# Variants of a minibinder against a DUF302 domain-containing protein

The surface that this 87-residue minibinder covered on its target, a DUF302 domain-containing protein, ran along a helix bearing a phenylalanine among acidic side chains, and extended to the target's C-terminus. Every structure and binding outcome described here was computed rather than measured.

Target sequence: MTRLPFARLPLRPALVAALAALATPALAQEAAYTKTVEVPFDDAQFSVEQAITNAGLVIDATSNVGEMLARTKADVGGTKDLYTHAESFSFCSAAVSRQVMEADIANIQYCPYNIFVYEAADAPGKVVIGHRHYPGESMAPVNAMLNGIVDAAAAGM

Starting binder: QLEEPIFSDEELDRMEEAKEEVKAEFLKEAKARGYDLKNVRFSGEGHSEEELERYDLENFNIKASLFLIGQMKRKNKARRELLEAQQ

Folding the sequences together gives this model.
């Protein structure tokens, strides 16, 4: 019995087009999950703080990165104003951290988590809130928790 | 459904410009008018007693009042814009 010839697949252009359409959107993995809000910095900062504590989390540290960079600019030969304000909240989650570290012991490298809030000096009136993306499928629960906190903060404003 | 403003913009402006002692009364008035404060509250859950002892509750109440005033002004503005878009 004769097999179907390989040359009987003239529909390859349609299959190639379908594969190209499916492949393109999946390549964009952002280094951070962010939202831009048009509120005063102090309102965005307070909303992020509240969203973290309302999620039942304890803020371990708050870093005033913007003040540090402004204060030290001349001493280190800085030439550019970077932020009018920039802060980072550090915290962990007992439940979610245990979950991801039980899945992969090396995930300790990502604790504690951070959420940042900044207003760039060249974009006044626009405040960015967000967190870095934590790589690996085992870290998906942390990314989901942090996405939810950022979303709640933005909605609360 | 669009919620009616709990405070007018004029009331919010007066509270924003008020002295700090008067701002502390804003949270009581908001609660009395039926505003749900559960997402803007001091919470002791997840904090050690040592952390709570260091917490400046008076400063928190001032920050929370200013945040809520700003939030309500933005909600009032968004409500007006949405009503115009539905024309």
């Amino acid at each position: 019995m004769t097999r179907l010839p390989f040359a009987r697949l003239p529909l390859r252009p349609a299959l190639v087009a379908a594969l190209a359409a499916l492949a393109t959107p999946a390549l964009a993995q952002e280094a951070a999950y962010t939202k831009t809000v048009e509120v005063p910095f102090d309102d965005a900062q307070f909303s992020v703080e509240q969203a973290i504590t309302n999620a039942g989390l304890v803020i371990d540290a708050t870093s005033n990165v913007g003040e540090m960079l402004a204060r030290t600019k001349a001493d280190v030969g800085g030439t550019k104003d970077l932020y009018t304000h920039a802060e980072s909240f550090s915290f962990c989650s007992a439940a979610v951290s245990r979950q991801v570290m039980e899945a992969d012991i090396a995930n300790i490298q990502y604790c504690p988590y951070n959420i940042f809030v900044y207003e760039a000096a060249d974009a006044p009136g626009k405040v960015v809130i967000g967190h870095r993306h934590y790589p690996g499928e085992s870290m998906a629960p942390v990314n989901a928790m942090l996405n939810g906190i950022v979303d709640a903060a933005a909605a609360g404003m | 459904q669009l919620e009616e403003p709990i405070f007018s913009d004029e009331e919010l402006d007066r509270m924003e410009e008020a002295k700090e002692e008067v701002k502390a009364e804003f949270l009581k008035e908001a609660k009395a008018r039926g505003y749900d404060l559960k997402n803007v509250r001091f919470s002791g859950e997840g904090h050690s007693e040592e952390e709570l002892e260091r917490y400046d509750l008076e400063n928190f109440n001032i920050k929370a009042s200013l945040f809520l005033i700003g939030q309500m002004k933005r909600k009032n503005k968004a409500r007006r814009e949405l009503l115009e878009a539905q024309q």

At the start, the binder's second helix presented Phe60, Lys63, Phe67, Gln71 and Arg74 to the target, and the preceding loop contributed Asn39, Val40 and Arg41. Each design was made from the running best and compared with it.

## Arginine 41 to proline, phenylalanine 67 to valine

The binder's Arg41 made a backbone hydrogen bond to target Gln50, while its Phe67 lay against target Asp43, Phe46 and Ser47. The double mutant scored far below the start and could not be placed reliably. Proline lacks a backbone NH and valine is much smaller than phenylalanine, so either could have been responsible.

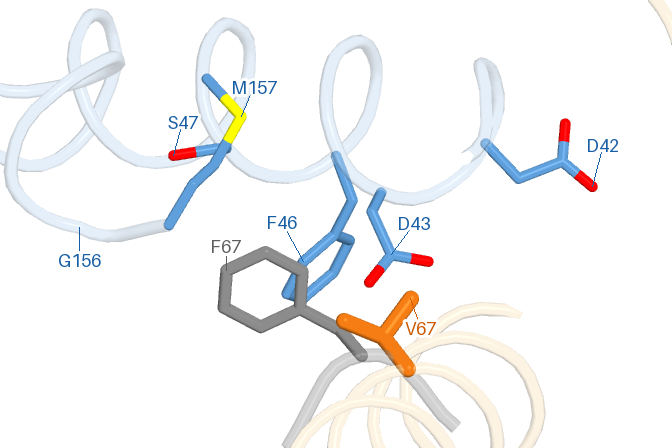
Phenylalanine 67 (gray) to valine (orange), with target residues including Asp43, Phe46 and Ser47 in blue. The close-ups each come from a single predicted structure, whose polar contacts are dashed; the description keeps to bonds found in a majority of the models.

## Arginine 74 to valine

Arg74 touched target Val39, formed a salt bridge with target Asp43 and hydrogen-bonded to the backbone of target Met157. Valine was predicted to impair binding severely. The binding mode became uncertain, probably because a short hydrocarbon can supply neither polar interaction.

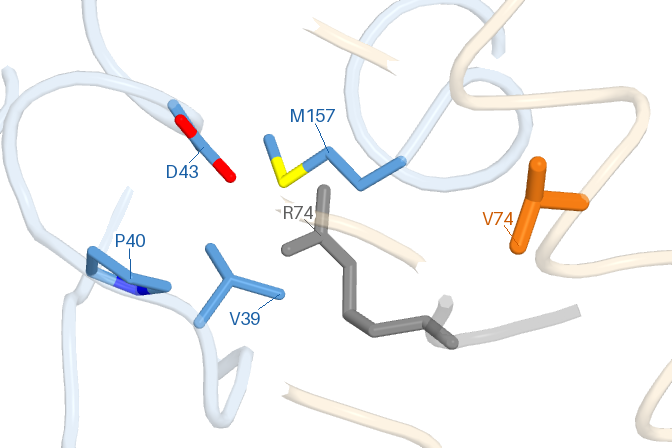
Arginine 74 to valine, overlaid on the earlier pose, with target Val39, Asp43 and Met157.

## Serine 43 to valine, glutamine 71 to asparagine

Ser43, in the binder's loop, had no persistent target contact, whereas Gln71 hydrogen-bonded to the backbone of target Gly156. The pair was computed to be unfavorable, and no dependable pose emerged. Asparagine, one methylene shorter, may have fallen short of that backbone, though neither mutation was tested alone.

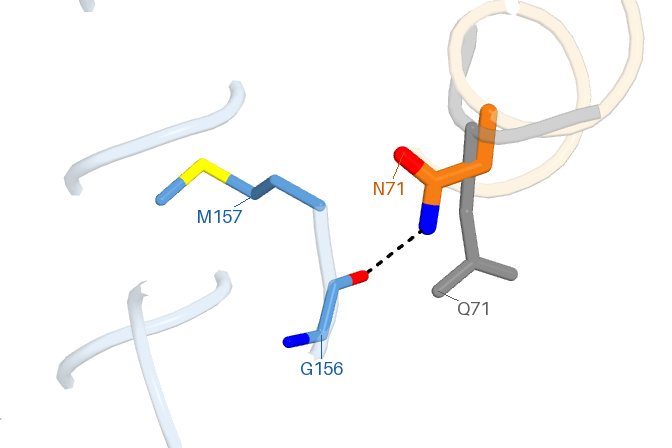
Glutamine 71 to asparagine, with target Gly156 and Met157.

## Phenylalanine 7 to tyrosine, lysine 38 to proline

Phe7 and Lys38 sat in binder loops, neither consistently touching the target. This design was predicted to bind far better and became the running best, carrying both mutations forward.

The new residues made no steady contacts either. Elsewhere, binder Lys23 gained a salt bridge to target Asp42, and binder Arg41 lost its bond to target Gln50. Proline restricts the backbone and may have stiffened the interface loop, but its contribution could not be separated from the tyrosine's.

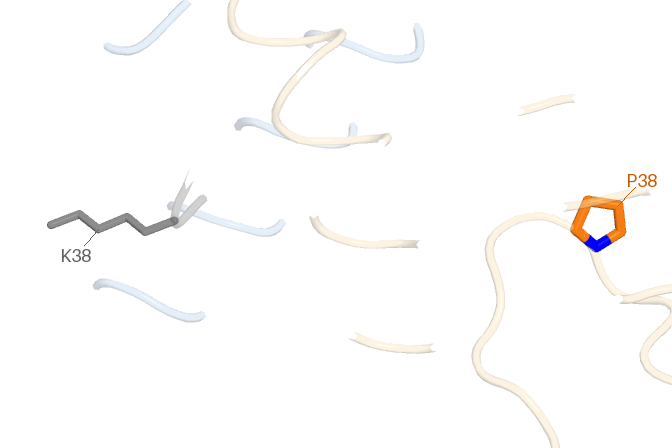
Lysine 38 to proline, with the old binder overlaid on the new pose.

## Glutamine 71 to tyrosine

This mutation exchanged the amide bonded to target Gly156 for an aromatic ring. The design scored far below the running best. Tyr71 rested against target Met157 without the hydrogen bond, suggesting that packing was a poor substitute for a well-placed polar group.

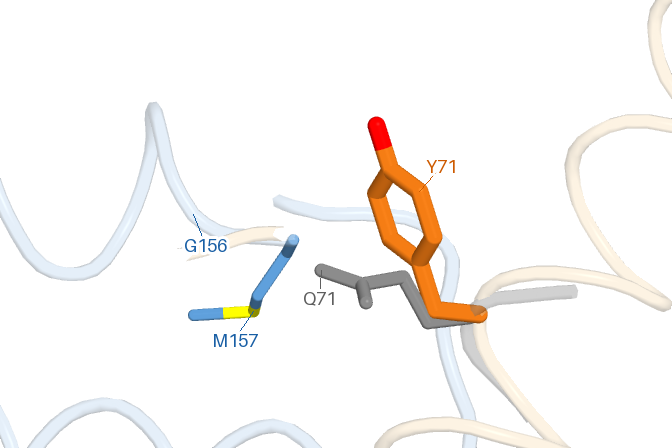
Glutamine 71 to tyrosine, beside target Gly156 and Met157.

## Phenylalanine 67 to glutamate

An acid replaced the ring covering target Asp43, Phe46 and Ser47. It was computed to be highly unfavorable, leaving no well-defined complex. Glutamate presumably both sacrificed the aromatic packing and brought negative charge close to target Asp43.

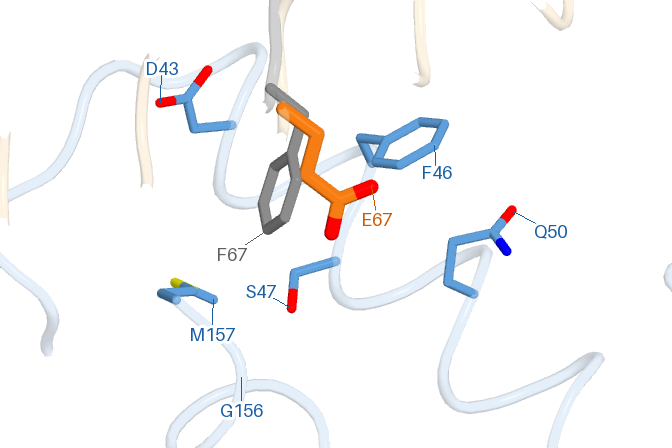
Phenylalanine 67 to glutamate, overlaid on the earlier pose, with target Asp43, Phe46 and Ser47.

## Lysine 63 to leucine

Lys63 lay against target Phe46 and paired its charge with target Glu49. The leucine design was predicted to bind far worse. Leu63 still touched the ring but could not form the salt bridge, which pointed to the charge as an important part of lysine's contribution.

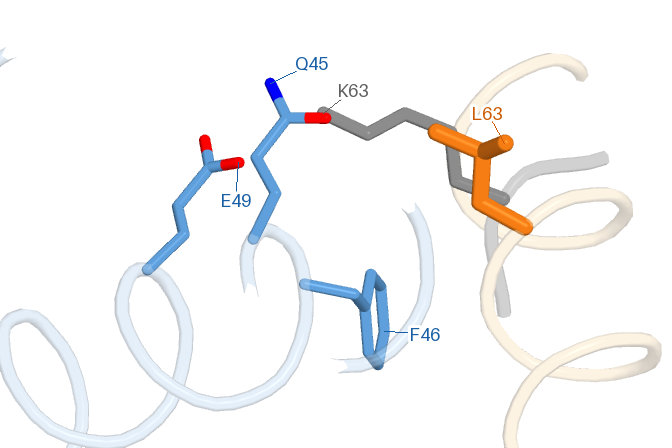
Lysine 63 to leucine, with target Gln45, Phe46 and Glu49.

## Phenylalanine 67 to valine

Valine again replaced the ring over target Asp43, Phe46 and Ser47, this time as a single mutation. It scored far below the running best, with no reliable placement. Hydrophobicity alone was apparently insufficient: valine has less reach, and its β-branching suits helices poorly.

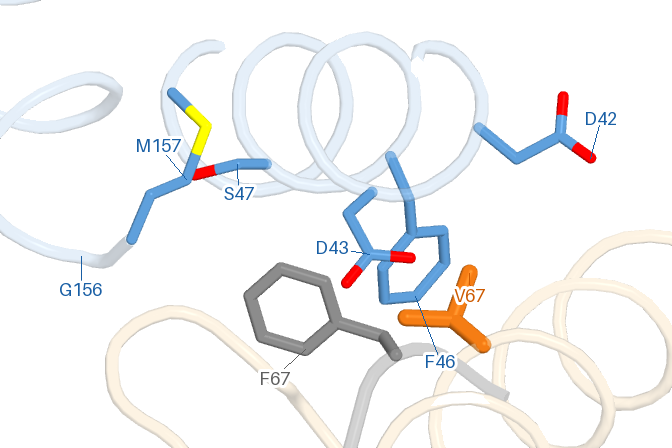
Phenylalanine 67 to valine, near target Asp43, Phe46 and Ser47.

## Phenylalanine 67 to threonine

The same ring, seated on the target helix, gave way to a small hydroxyl-bearing side chain. This was predicted to impair binding greatly, and the pose was unresolved. Threonine is shaped like valine and probably left the same gap.

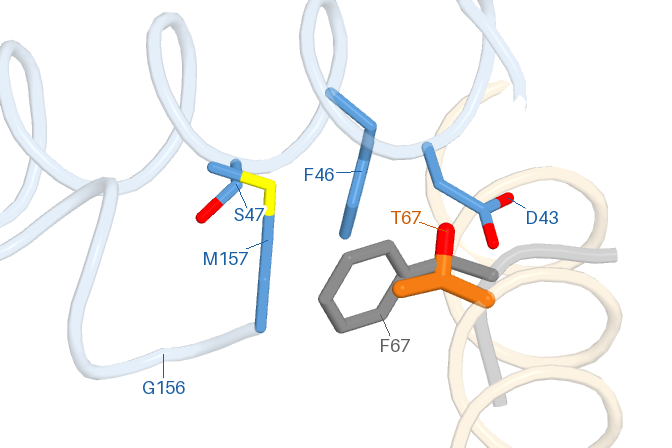
Phenylalanine 67 to threonine, with target Asp43, Phe46 and Ser47.

## Phenylalanine 60 to tyrosine, glycine 70 to alanine

On the binder's second helix, Phe60 contacted target Phe46 and Gly70 just grazed target Asp43. The combination was computed to be unfavorable. Tyr60 kept its predecessor's contact and also reached target Glu49, while Ala70 remained marginal. A hydroxyl or methyl may have crowded an acid, but the contacts gave no clear explanation.

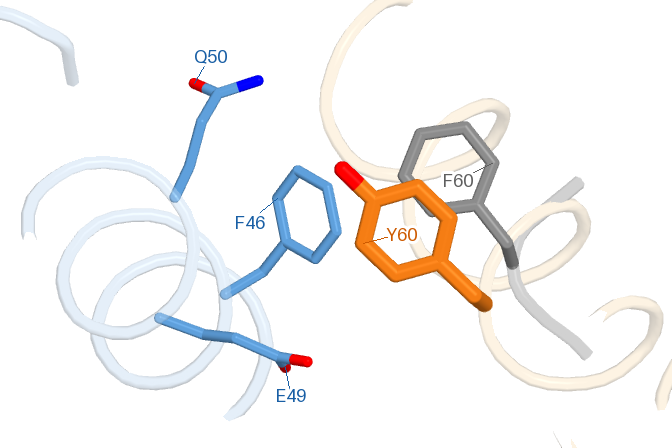
Phenylalanine 60 to tyrosine, with target Phe46, Glu49 and Gln50.

## Leucine 52 to glutamate

Leu52 lay on the binder's second helix with no regular partner on the target. The design scored about level with the running best, which was retained. Glu52 did not engage the target either, which probably explained the tolerance.

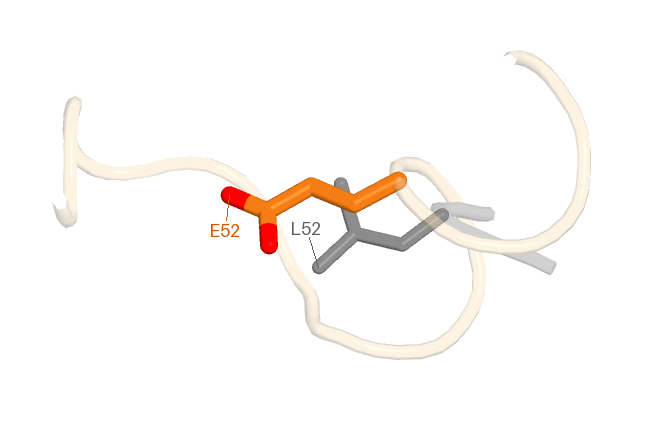
Leucine 52 to glutamate, with no target residue close enough to draw.

## Arginine 74 to glycine

This mutation removed the side chain that reached target Val39, Asp43 and Met157. The design was predicted to bind far worse and had no trustworthy pose. Besides giving up those contacts, glycine may have loosened the helix.

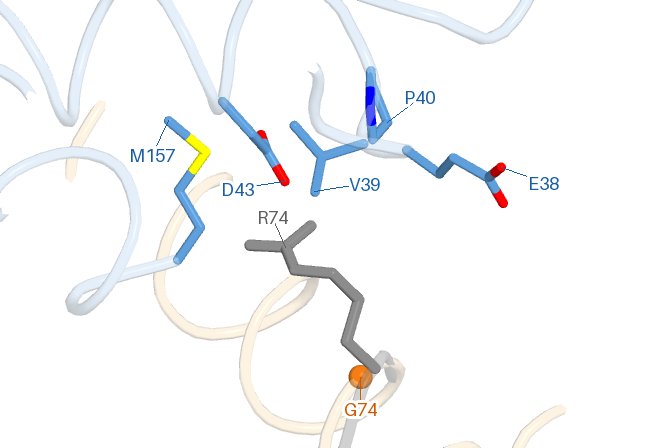
Arginine 74 to glycine, overlaid on the earlier pose, with target Val39, Asp43 and Met157.

## Arginine 74 to asparagine

A neutral amide replaced the arginine linking target Asp43 and Met157. It was computed to be strongly unfavorable, and the binder's position was uncertain. Taken with valine and glycine, this suggested a need for arginine's length, its charge, or both.

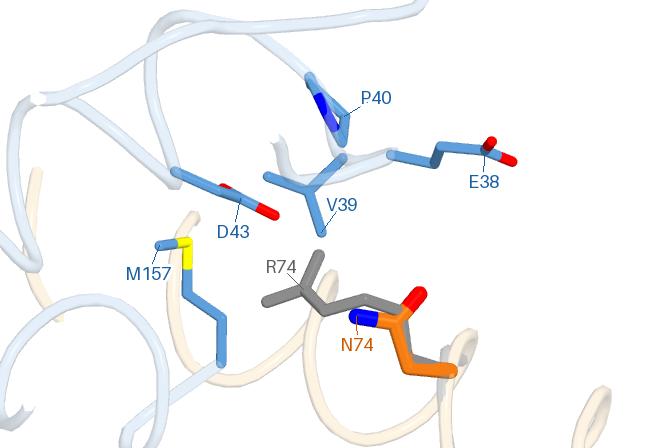
Arginine 74 to asparagine, near target Val39, Asp43 and Met157.

## Alanine 64 to leucine, phenylalanine 67 to tyrosine

Binder Ala64 and Phe67 both touched target Phe46, and Phe67 also met target Asp43 and Ser47. The design scored below the running best. Both replacements kept those contacts, and Tyr67 added a hydrogen bond to the backbone of target Gly156. Extra bulk at either position may have strained the fit, although the contacts themselves did not explain the decline.

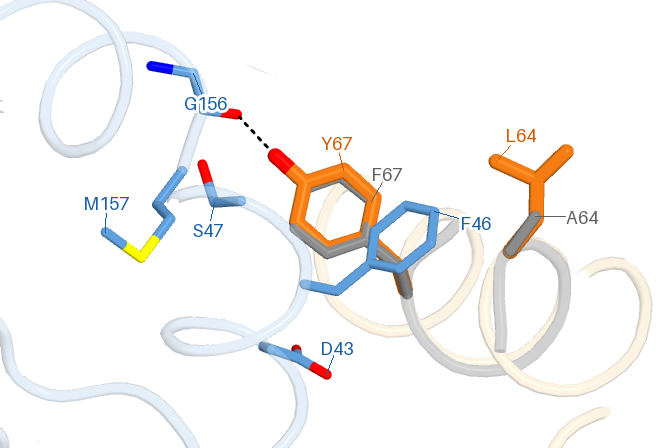
Alanine 64 to leucine and phenylalanine 67 to tyrosine, with target Asp43, Phe46, Ser47 and Gly156.

## Tyrosine 35 to isoleucine

Tyr35, in the loop between the binder's helices, had no lasting target contact. Isoleucine was predicted to improve binding and joined the running best. Ile35 had no such contact either, but binder Asn39 gained a hydrogen bond to the backbone of target Thr62, and binder Lys63 gained one to target Gln45. The effect seemed indirect, perhaps through a resettling of the loop.

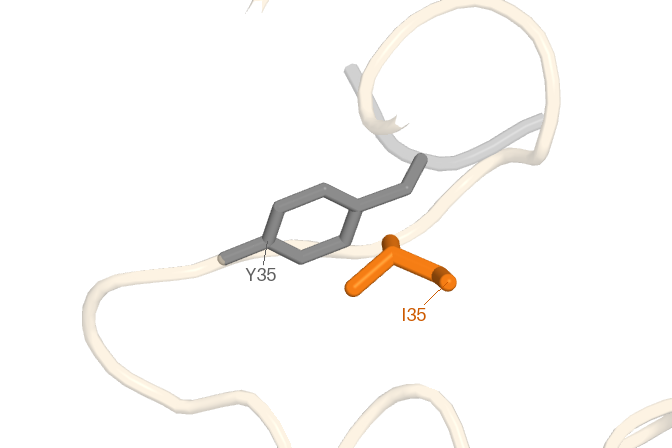
Tyrosine 35 to isoleucine, with no target residue near enough to show.

## Glutamate 16 to histidine

Glu16 sat on the binder's first helix without steadily engaging the target. The design scored above the running best and replaced it. His16 found no target partner, but binder Phe42 now met target Ala61, and binder Glu20 came near target Asp42, a potentially repulsive pairing. Removing a negative charge may have helped against this acidic surface.

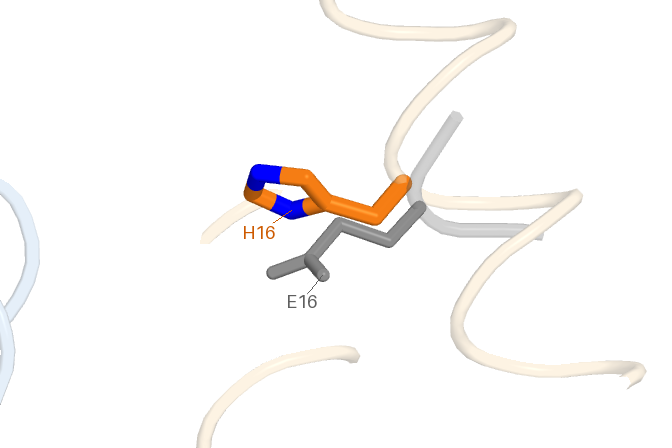
Glutamate 16 to histidine, with no target residue in drawing range.

## Phenylalanine 60 to histidine, lysine 63 to tyrosine

Both original residues touched target Phe46, and Lys63 also bonded to target Gln45 and Glu49. The pair was predicted to impair binding. Both new rings still met target Phe46, and Tyr63 reached target Asp42, but lysine's polar bonds disappeared and binder Arg74 lost its packing against target Asp43. The missing salt bridge was a plausible cause, as with leucine, though histidine may have contributed.

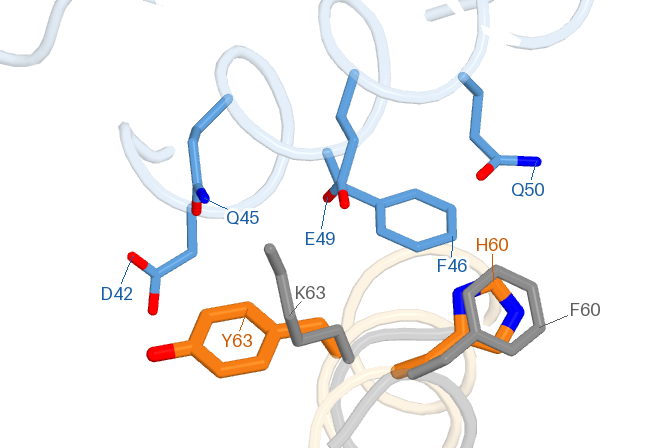
Phenylalanine 60 to histidine and lysine 63 to tyrosine, with target Asp42, Gln45, Phe46 and Glu49.

## Glycine 70 to lysine

Gly70 only brushed target Asp43. Lysine there was computed to be highly unfavorable. Lys70 lay against that aspartate and formed a salt bridge with it, but binder Phe67 lost target Ser47, binder Phe42 lost target Ala61, and binder Glu20 no longer approached target Asp42. The long side chain probably shifted the binder, costing more than the new bridge returned.

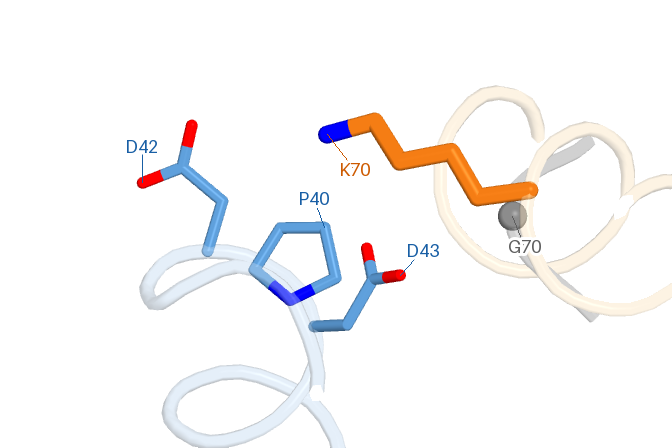
Glycine 70 to lysine, with target Pro40, Asp42 and Asp43.

## The overall design and the target's preferences

The best design combined phenylalanine 7 to tyrosine, glutamate 16 to histidine, tyrosine 35 to isoleucine and lysine 38 to proline. It was predicted to bind far better than the start, with a confidently modelled interface.

Final binder: QLEEPIYSDEELDRMHEAKEEVKAEFLKEAKARGIDLPNVRFSGEGHSEEELERYDLENFNIKASLFLIGQMKRKNKARRELLEAQQ

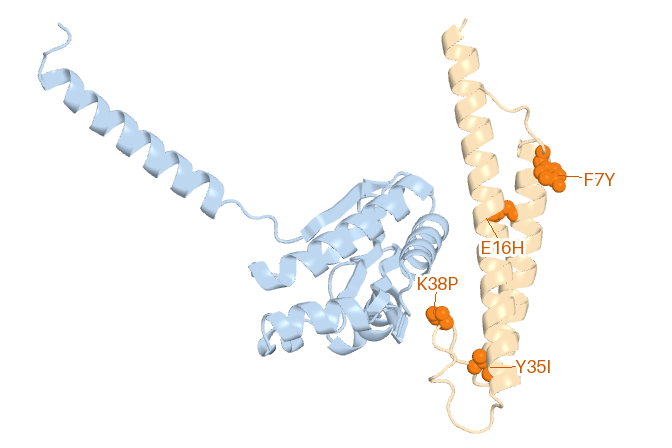
The final complex, with the target pale blue, the binder pale orange and side chains that differ from the start as orange spheres.

In this model the binder's loop lay along a target strand, with Pro38 and Asn39 meeting target Thr62, Arg41 bonding to the backbone of target Asp60, and Phe42 touching target Ala61. From the first helix, binder Lys23 paired with target Asp42. All the predicted gains came from mutations outside the second helix.

On that helix, the predictions favored nonpolar packing around target Phe46, supplied by binder Phe60, Ala64 and Phe67. The evidence was clearest for a large ring at 67, since 60 and 64 were changed only in double mutants. Around this patch they favored long, positive side chains, Lys63 for target Glu49 and Arg74 for target Asp43 and Met157, together with Gln71 for the backbone of target Gly156 and a compact Gly70. They argued against small or acidic residues at binder position 67, neutral replacements at 63 or 74, tyrosine at 71, and a long side chain at 70, even one that added a salt bridge.